Designing a minibinder for cytochrome c oxidase assembly factor 6

The target is cytochrome c oxidase assembly factor 6 from Debaryomycetaceae: MGLFSGLTEVTVAPDKAQRVKCWDKRDRFFQCLDEHYIDNSLDKKELAKVNDKCGEIKKEFEEDCAASWVKYFQEKRFNDLVRQRYIAKLESEGAQPLPFKIEGVKK

The starting binder: PSEKAIRNNVEEAVEFLEEEYQKVKHSAGGRAYVIETMQKLLNLLKKDFPGVSPERLERLFREELKEFPKLEHFIFHN

Modelled complex:
Amino acid sequence: MGLFSGLTEVTVAPDKAQRVKCWDKRDRFFQCLDEHYIDNSLDKKELAKVNDKCGEIKKEFEEDCAASWVKYFQEKRFNDLVRQRYIAKLESEGAQPLPFKIEGVKK
Amino acid sequence: PSEKAIRNNVEEAVEFLEEEYQKVKHSAGGRAYVIETMQKLLNLLKKDFPGVSPERLERLFREELKEFPKLEHFIFHN
């Protein structure tokens, strides 16, 4: 009766409870990245620092989320950071912001 | 892929979109950001379920959006 015990090896949709775990580990991993000033967690040049500083929570994140979402969340985090820095740069130069800001993100 | 697995992934995508909507719902350009994010999420679903028609995935996504009427309105009704 352990039909679902092997699902971690196959890319299938997590159920609702597993989604909550996945998103919690995502948030904890991203908080670790923020605390260590790691912008692009998928960059080959950053990999040693990610594994050294955040390896334990990264492993938990990768275990609790589907692989496609692990990749997507990290790509999106970096793209959002780049977008927010571009907005902040324009504002410091006196330009009216053309891109929107993500609510709750500091300049 | 089972119907449950497909629906669970669609639900996850729509709930993530709702989270993003809440962050930007009052921001200039927030609607464009949400629409961009929705398109990326639909592409993620199509990539994860290549044996499922894109039209079926889009239909299921639209059906799940009805559970979030403010988000649905924000995307499709101004």

Every structure and binding outcome here is a computer prediction, not a measurement.

1. Q: Binder E20 forms a salt bridge with target K76 but also sits near the like charge of target D80, while binder F68, in a loop, has no lasting target contact. Does making E20Q and F68Y together leave binding intact? A: Yes, and predicted binding improves. Q20 hydrogen-bonds to K76 and rests against it, binder Y33 gains packing on D80, and Y68 stays off the interface. Removing a negative charge near D80 may help, though neither change is tested alone. This design becomes the parent, the one that further changes build on.

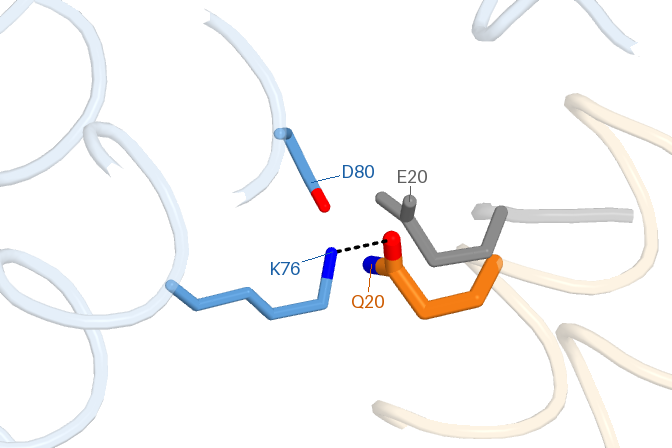
E20Q beside target K76 and D80, with the old side chain in gray, the new one in orange and target residues in blue. In every panel, a dashed line is a polar contact in that particular model; the text follows the consensus of the predictions, so the two can differ.

2. Q: Binder E12 lies against target R19 and W69 and hydrogen-bonds to W69. Should I prioritize E12V when choosing which binders to make? A: No, predicted binding falls sharply. The variant cannot be placed on the target with confidence, so its contacts are unknown. A small, greasy valine is probably a poor substitute for an acid beside the positive R19.

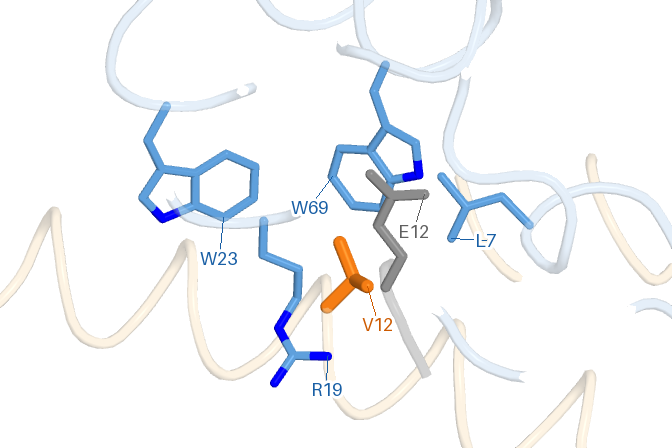
E12V with target R19, W23 and W69.

3. Q: Binder E15 makes a salt bridge to target R19 and leans on target W23. I'm planning to introduce E15L. What happens to binding? A: It is predicted to drop steeply. L15 still meets W23, but the binder shifts. Its E12 gains packing on W23 and loses the hydrogen bond to W69, its E19 loses a salt bridge to target R26, and its Y33 slips off target D80. Hydrophobic contact apparently cannot replace the charge pairing with R19.

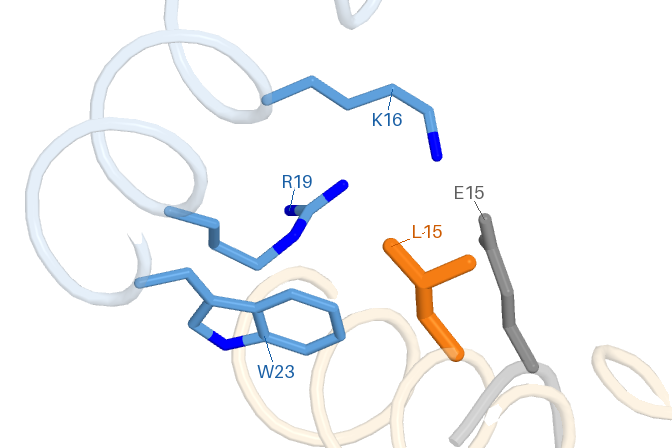
E15L with target K16, R19 and W23.

4. Q: Binder N9 just grazes target W69, and binder E15 contacts target R19 and W23. Is a variant with N9F and E15I better, worse or the same as the parent? A: Much worse, by prediction, with no reliable binding arrangement. Losing the acid at position 15 would fit the previous step, but the bulky phenylalanine could also contribute.

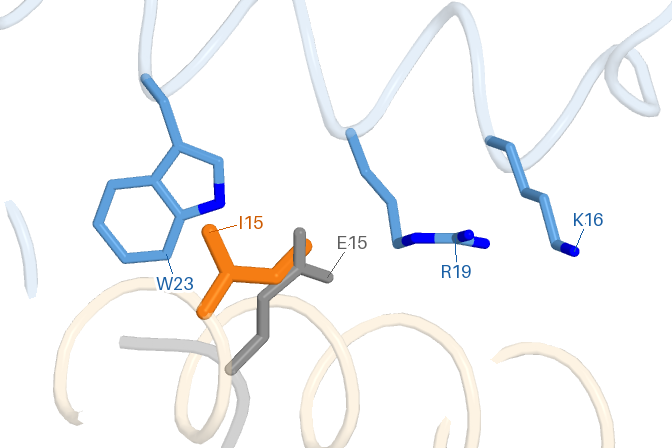
E15I with target K16, R19 and W23.

5. Q: On the binder's second helix, E36 forms a salt bridge with target R83. Does E36K leave binding intact? A: No, it impairs predicted binding. K36 puts a positive charge close to R83, likely turning an attraction into a repulsion.

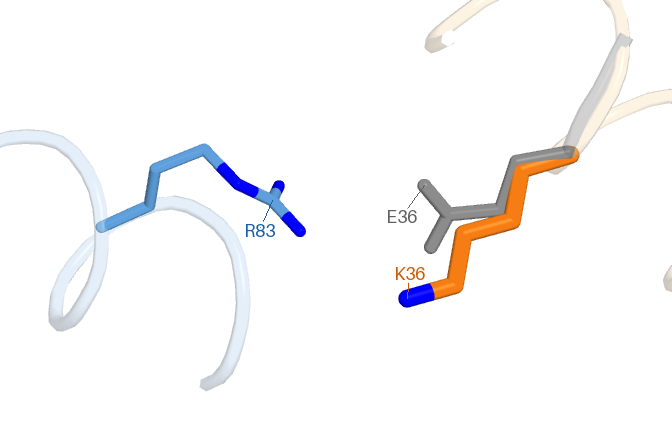
E36K with target R83.

6. Q: Binder E12 touches target R19 and W69. Binder E19 rests on target W23 and pairs with target R26, though it is also near the negative target D27. Should I prioritize E12D combined with E19Q? A: No, expected binding falls a long way, and the model finds no convincing fit. One change shortens an acid and the other neutralizes one, and this step cannot separate their effects.

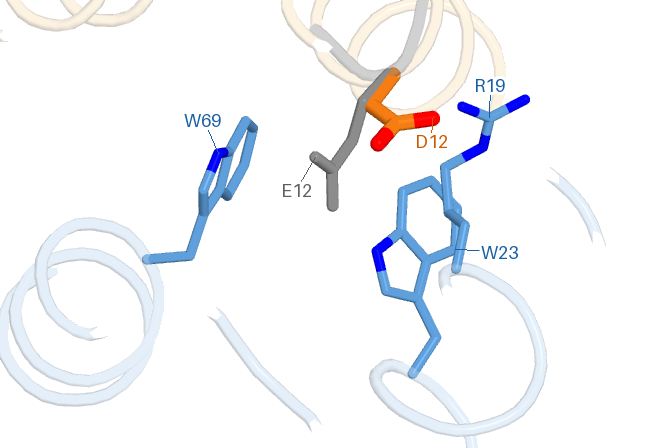
E12D with target R19, W23 and W69, the variant overlaid on the earlier design's pose.

7. Q: Binder N8 touches and hydrogen-bonds to target D15, and binder E36 pairs with target R83. I'm planning to introduce N8K and E36Y. What happens to binding? A: The prediction is a large decrease, with no trustworthy placement on the target. Tyrosine cannot form the salt bridge to R83, which may be part of the cost, but the lysine's share is unknown.

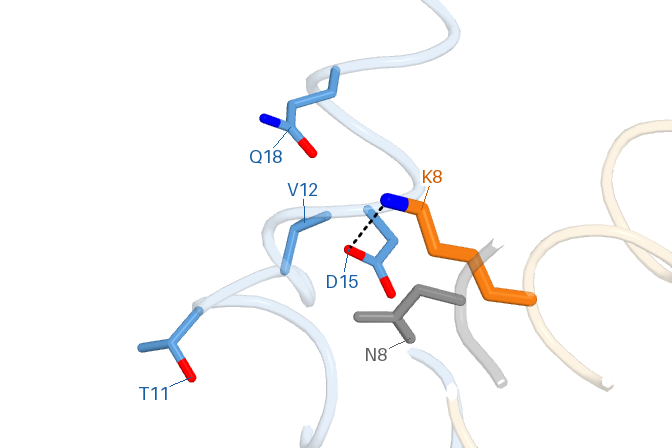
N8K with target T11, V12, D15 and Q18.

8. Q: Binder Q22 only brushes target E103. Is Q22Y better, worse or the same as the parent? A: About the same in predicted binding. Y22 finds no lasting partner, suggesting that this position contributes little. The binder shifts and its E12 loses the hydrogen bond to target W69, at no evident cost. The parent stays.

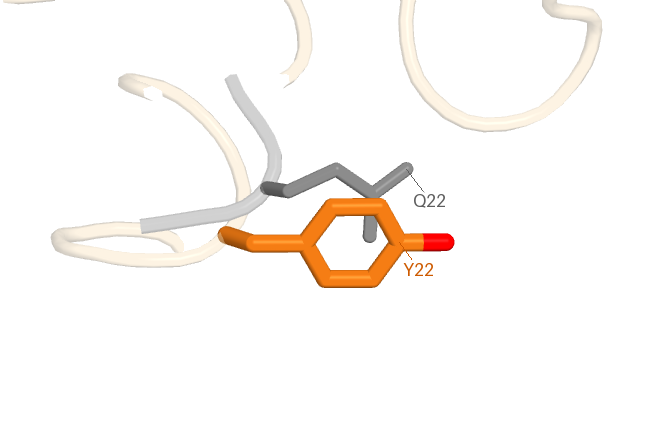
Q22Y, with no target residue near enough to draw.

9. Q: Binder K23 also makes only glancing contact with target E103. Does K23R leave binding intact? A: Yes, predicted binding is essentially untouched. R23 settles against E103 but also comes near the positive target K76, so a small gain and a small penalty may cancel. The change is not kept.

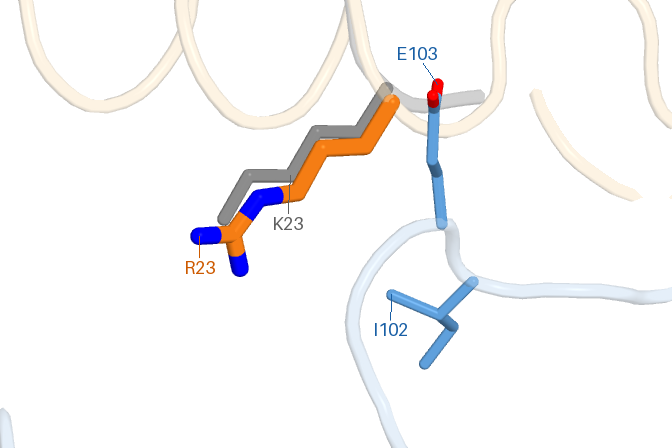
K23R with target I102 and E103.

10. Q: Binder E15 pairs with target R19 and lies against target W23. Should I prioritize E15M? A: No, computed binding falls heavily. M15 keeps the W23 contact but has no charge to offer R19, and binder E12 loses its hydrogen bond to target W69. That bond also vanished harmlessly in step 8, so the missing acid is the likelier cause, as with leucine.

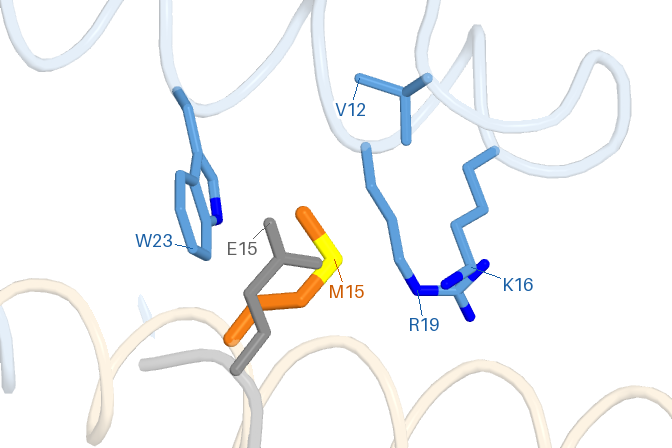
E15M with target V12, K16, R19 and W23.

11. Q: Binder V34, on the second helix, has no consistent contact with the target. I'm planning to introduce V34A. What happens to binding? A: Predicted binding increases. A34 does not touch the target either, but binder E11, on the first helix, gains a salt bridge to target R19. Alanine suits helices better than valine and might subtly adjust the fold, although the contacts at position 34 do not explain the gain. This is the new parent.

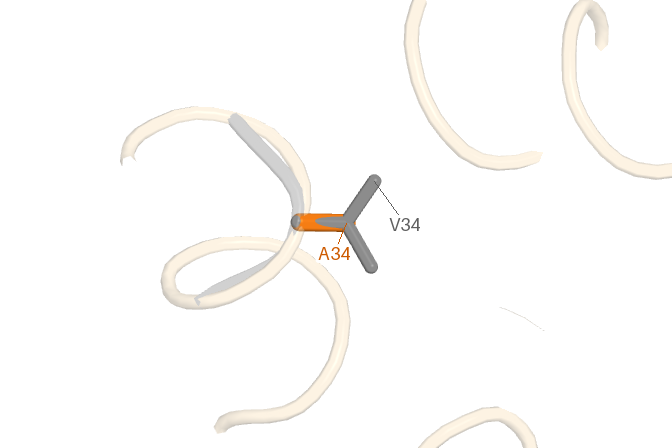
V34A, with the old binder overlaid on the new pose and no target residue near enough to draw.

12. Q: Binder E11 now lies along target R19 and forms a salt bridge with it. Is E11M better, worse or the same as the parent? A: Worse, according to the prediction. M11 hardly reaches R19 and cannot pair with its charge, which again suggests that this arginine favors acidic neighbors.

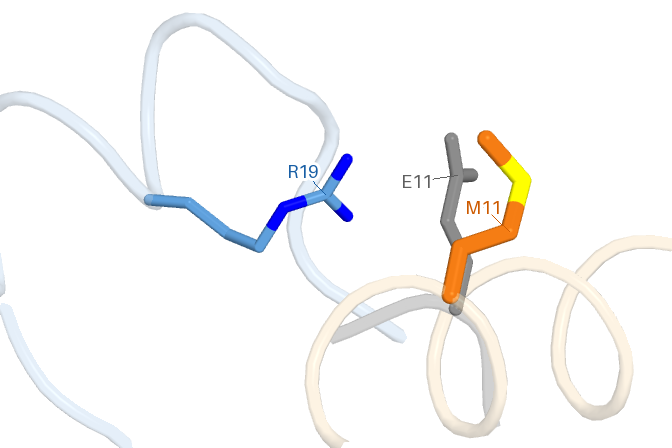
E11M with target R19.

13. Q: Binder L44 nestles against target S68, W69 and Y72. Does L44Q leave binding intact? A: No, it severely impairs modelled binding. Q44 only skims S68 and Y72 and loses W69 altogether. A polar amide is probably a poor match for an aromatic patch that leucine covers well.

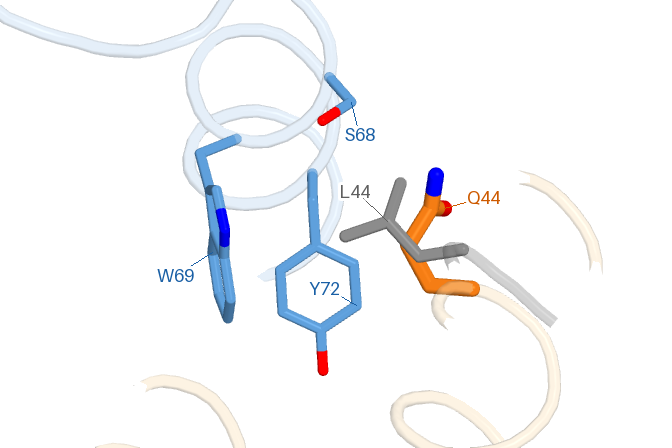
L44Q with target S68, W69 and Y72.

14. Q: Binder K40 makes slight contact with target Y72. Should I prioritize K40E? A: Yes, predicted binding rises. E40 packs against Y72, hydrogen-bonds to it and forms a salt bridge with target K76. That lysine also changes partners, leaving binder F16 and Q20 to rest against binder Y33 and T37, with a hydrogen bond to T37. The likely benefit is a complementary charge near K76 where there had been a like one. This becomes the parent.

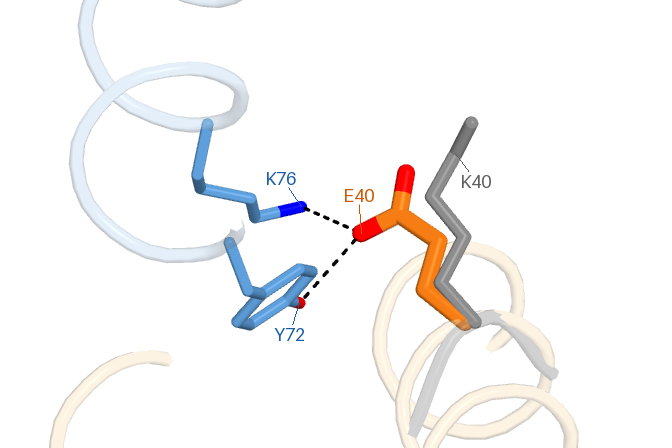
K40E with target Y72 and K76.

15. Q: In this parent, binder E12 touches target R19 and W69 and hydrogen-bonds to target W23 and W69. I'm planning to introduce E12D alone. What happens to binding? A: Predicted binding stays put. D12 gives up both tryptophans and forms a salt bridge with R19, while binder E15 loses its bridges to target K16 and R19. Set beside E12V, this suggests that the acid matters more than its exact contacts. It also casts suspicion on E19Q in step 6, although the parent was different then. The change is not kept.

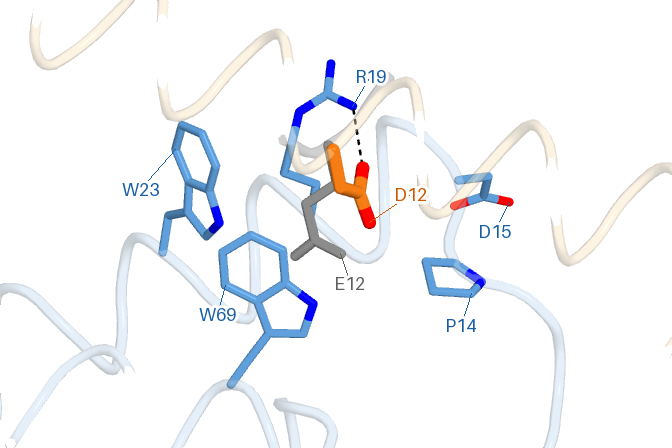
E12D with target R19, W23 and W69.

16. Q: Binder E15 forms salt bridges with target K16 and R19 and rests on target W23. Is E15D better, worse or the same as the parent? A: The same, as far as the prediction can tell. D15 loses K16 and W23 but keeps the bridge to R19, and binder E11 gains packing on that arginine. Leucine and methionine kept W23 and fared badly, so charge seems to count for more than packing here. The parent stays.

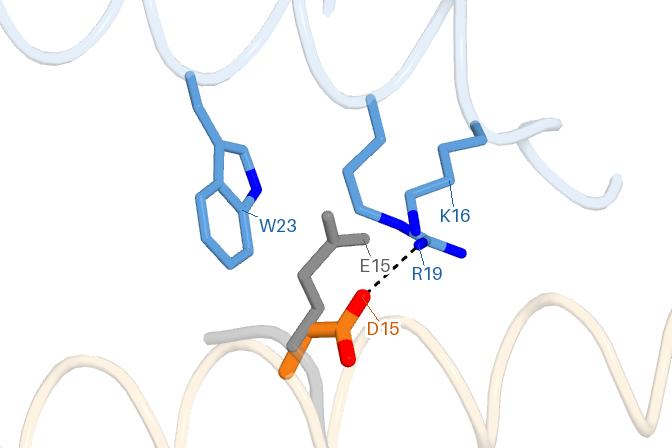
E15D with target K16, R19 and W23.

The best design is the one from step 14, carrying E20Q, V34A, K40E and F68Y. It is predicted to bind far better than the starting design, with a confidently modelled interface.

Its sequence: PSEKAIRNNVEEAVEFLEEQYQKVKHSAGGRAYAIETMQELLNLLKKDFPGVSPERLERLFREELKEYPKLEHFIFHN

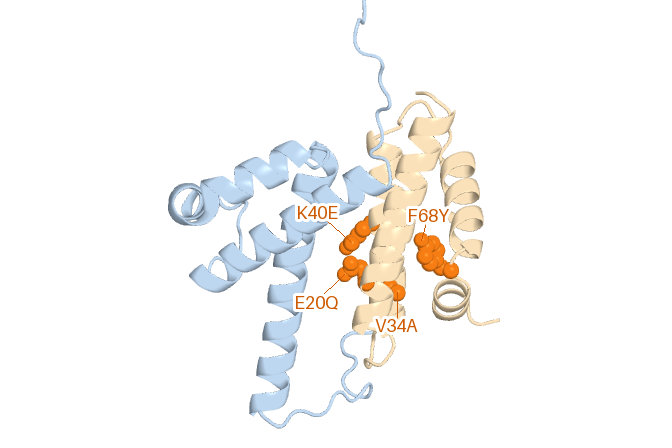
The whole final complex, with the target in pale blue, the binder in pale orange and the side chains that differ from the start as orange spheres.

So what does this target want? The predictions favor a hydrophobic center flanked by acids. At the center, binder A13, F16, L41 and L44 cover target W69, and F16 also reaches target W23, Y72 and F73. Of these four, only L44 is tested, and it appears to need a nonpolar side chain.

On the binder's first helix, the predictions favor acids at positions 11, 12 and 15, around target R19. Aspartate does about as well as glutamate at 12 or 15, one at a time, while every hydrophobic replacement tried at these three positions lowers predicted binding. Binder E19, paired with target R26, looks worth keeping on less direct evidence.

On the second helix, they favor glutamate at 36 for target R83 and at 40 for target Y72 and K76, with lysine best avoided at both. Binder Y33 and T37 add packing and hydrogen bonds around target K76 and D80, though neither is varied. Positions 22 and 23 tolerate the changes tried without gaining from them. Away from the interface, alanine is favored over valine at 34 for unclear reasons, and Q20 and Y68 are supported only as a pair.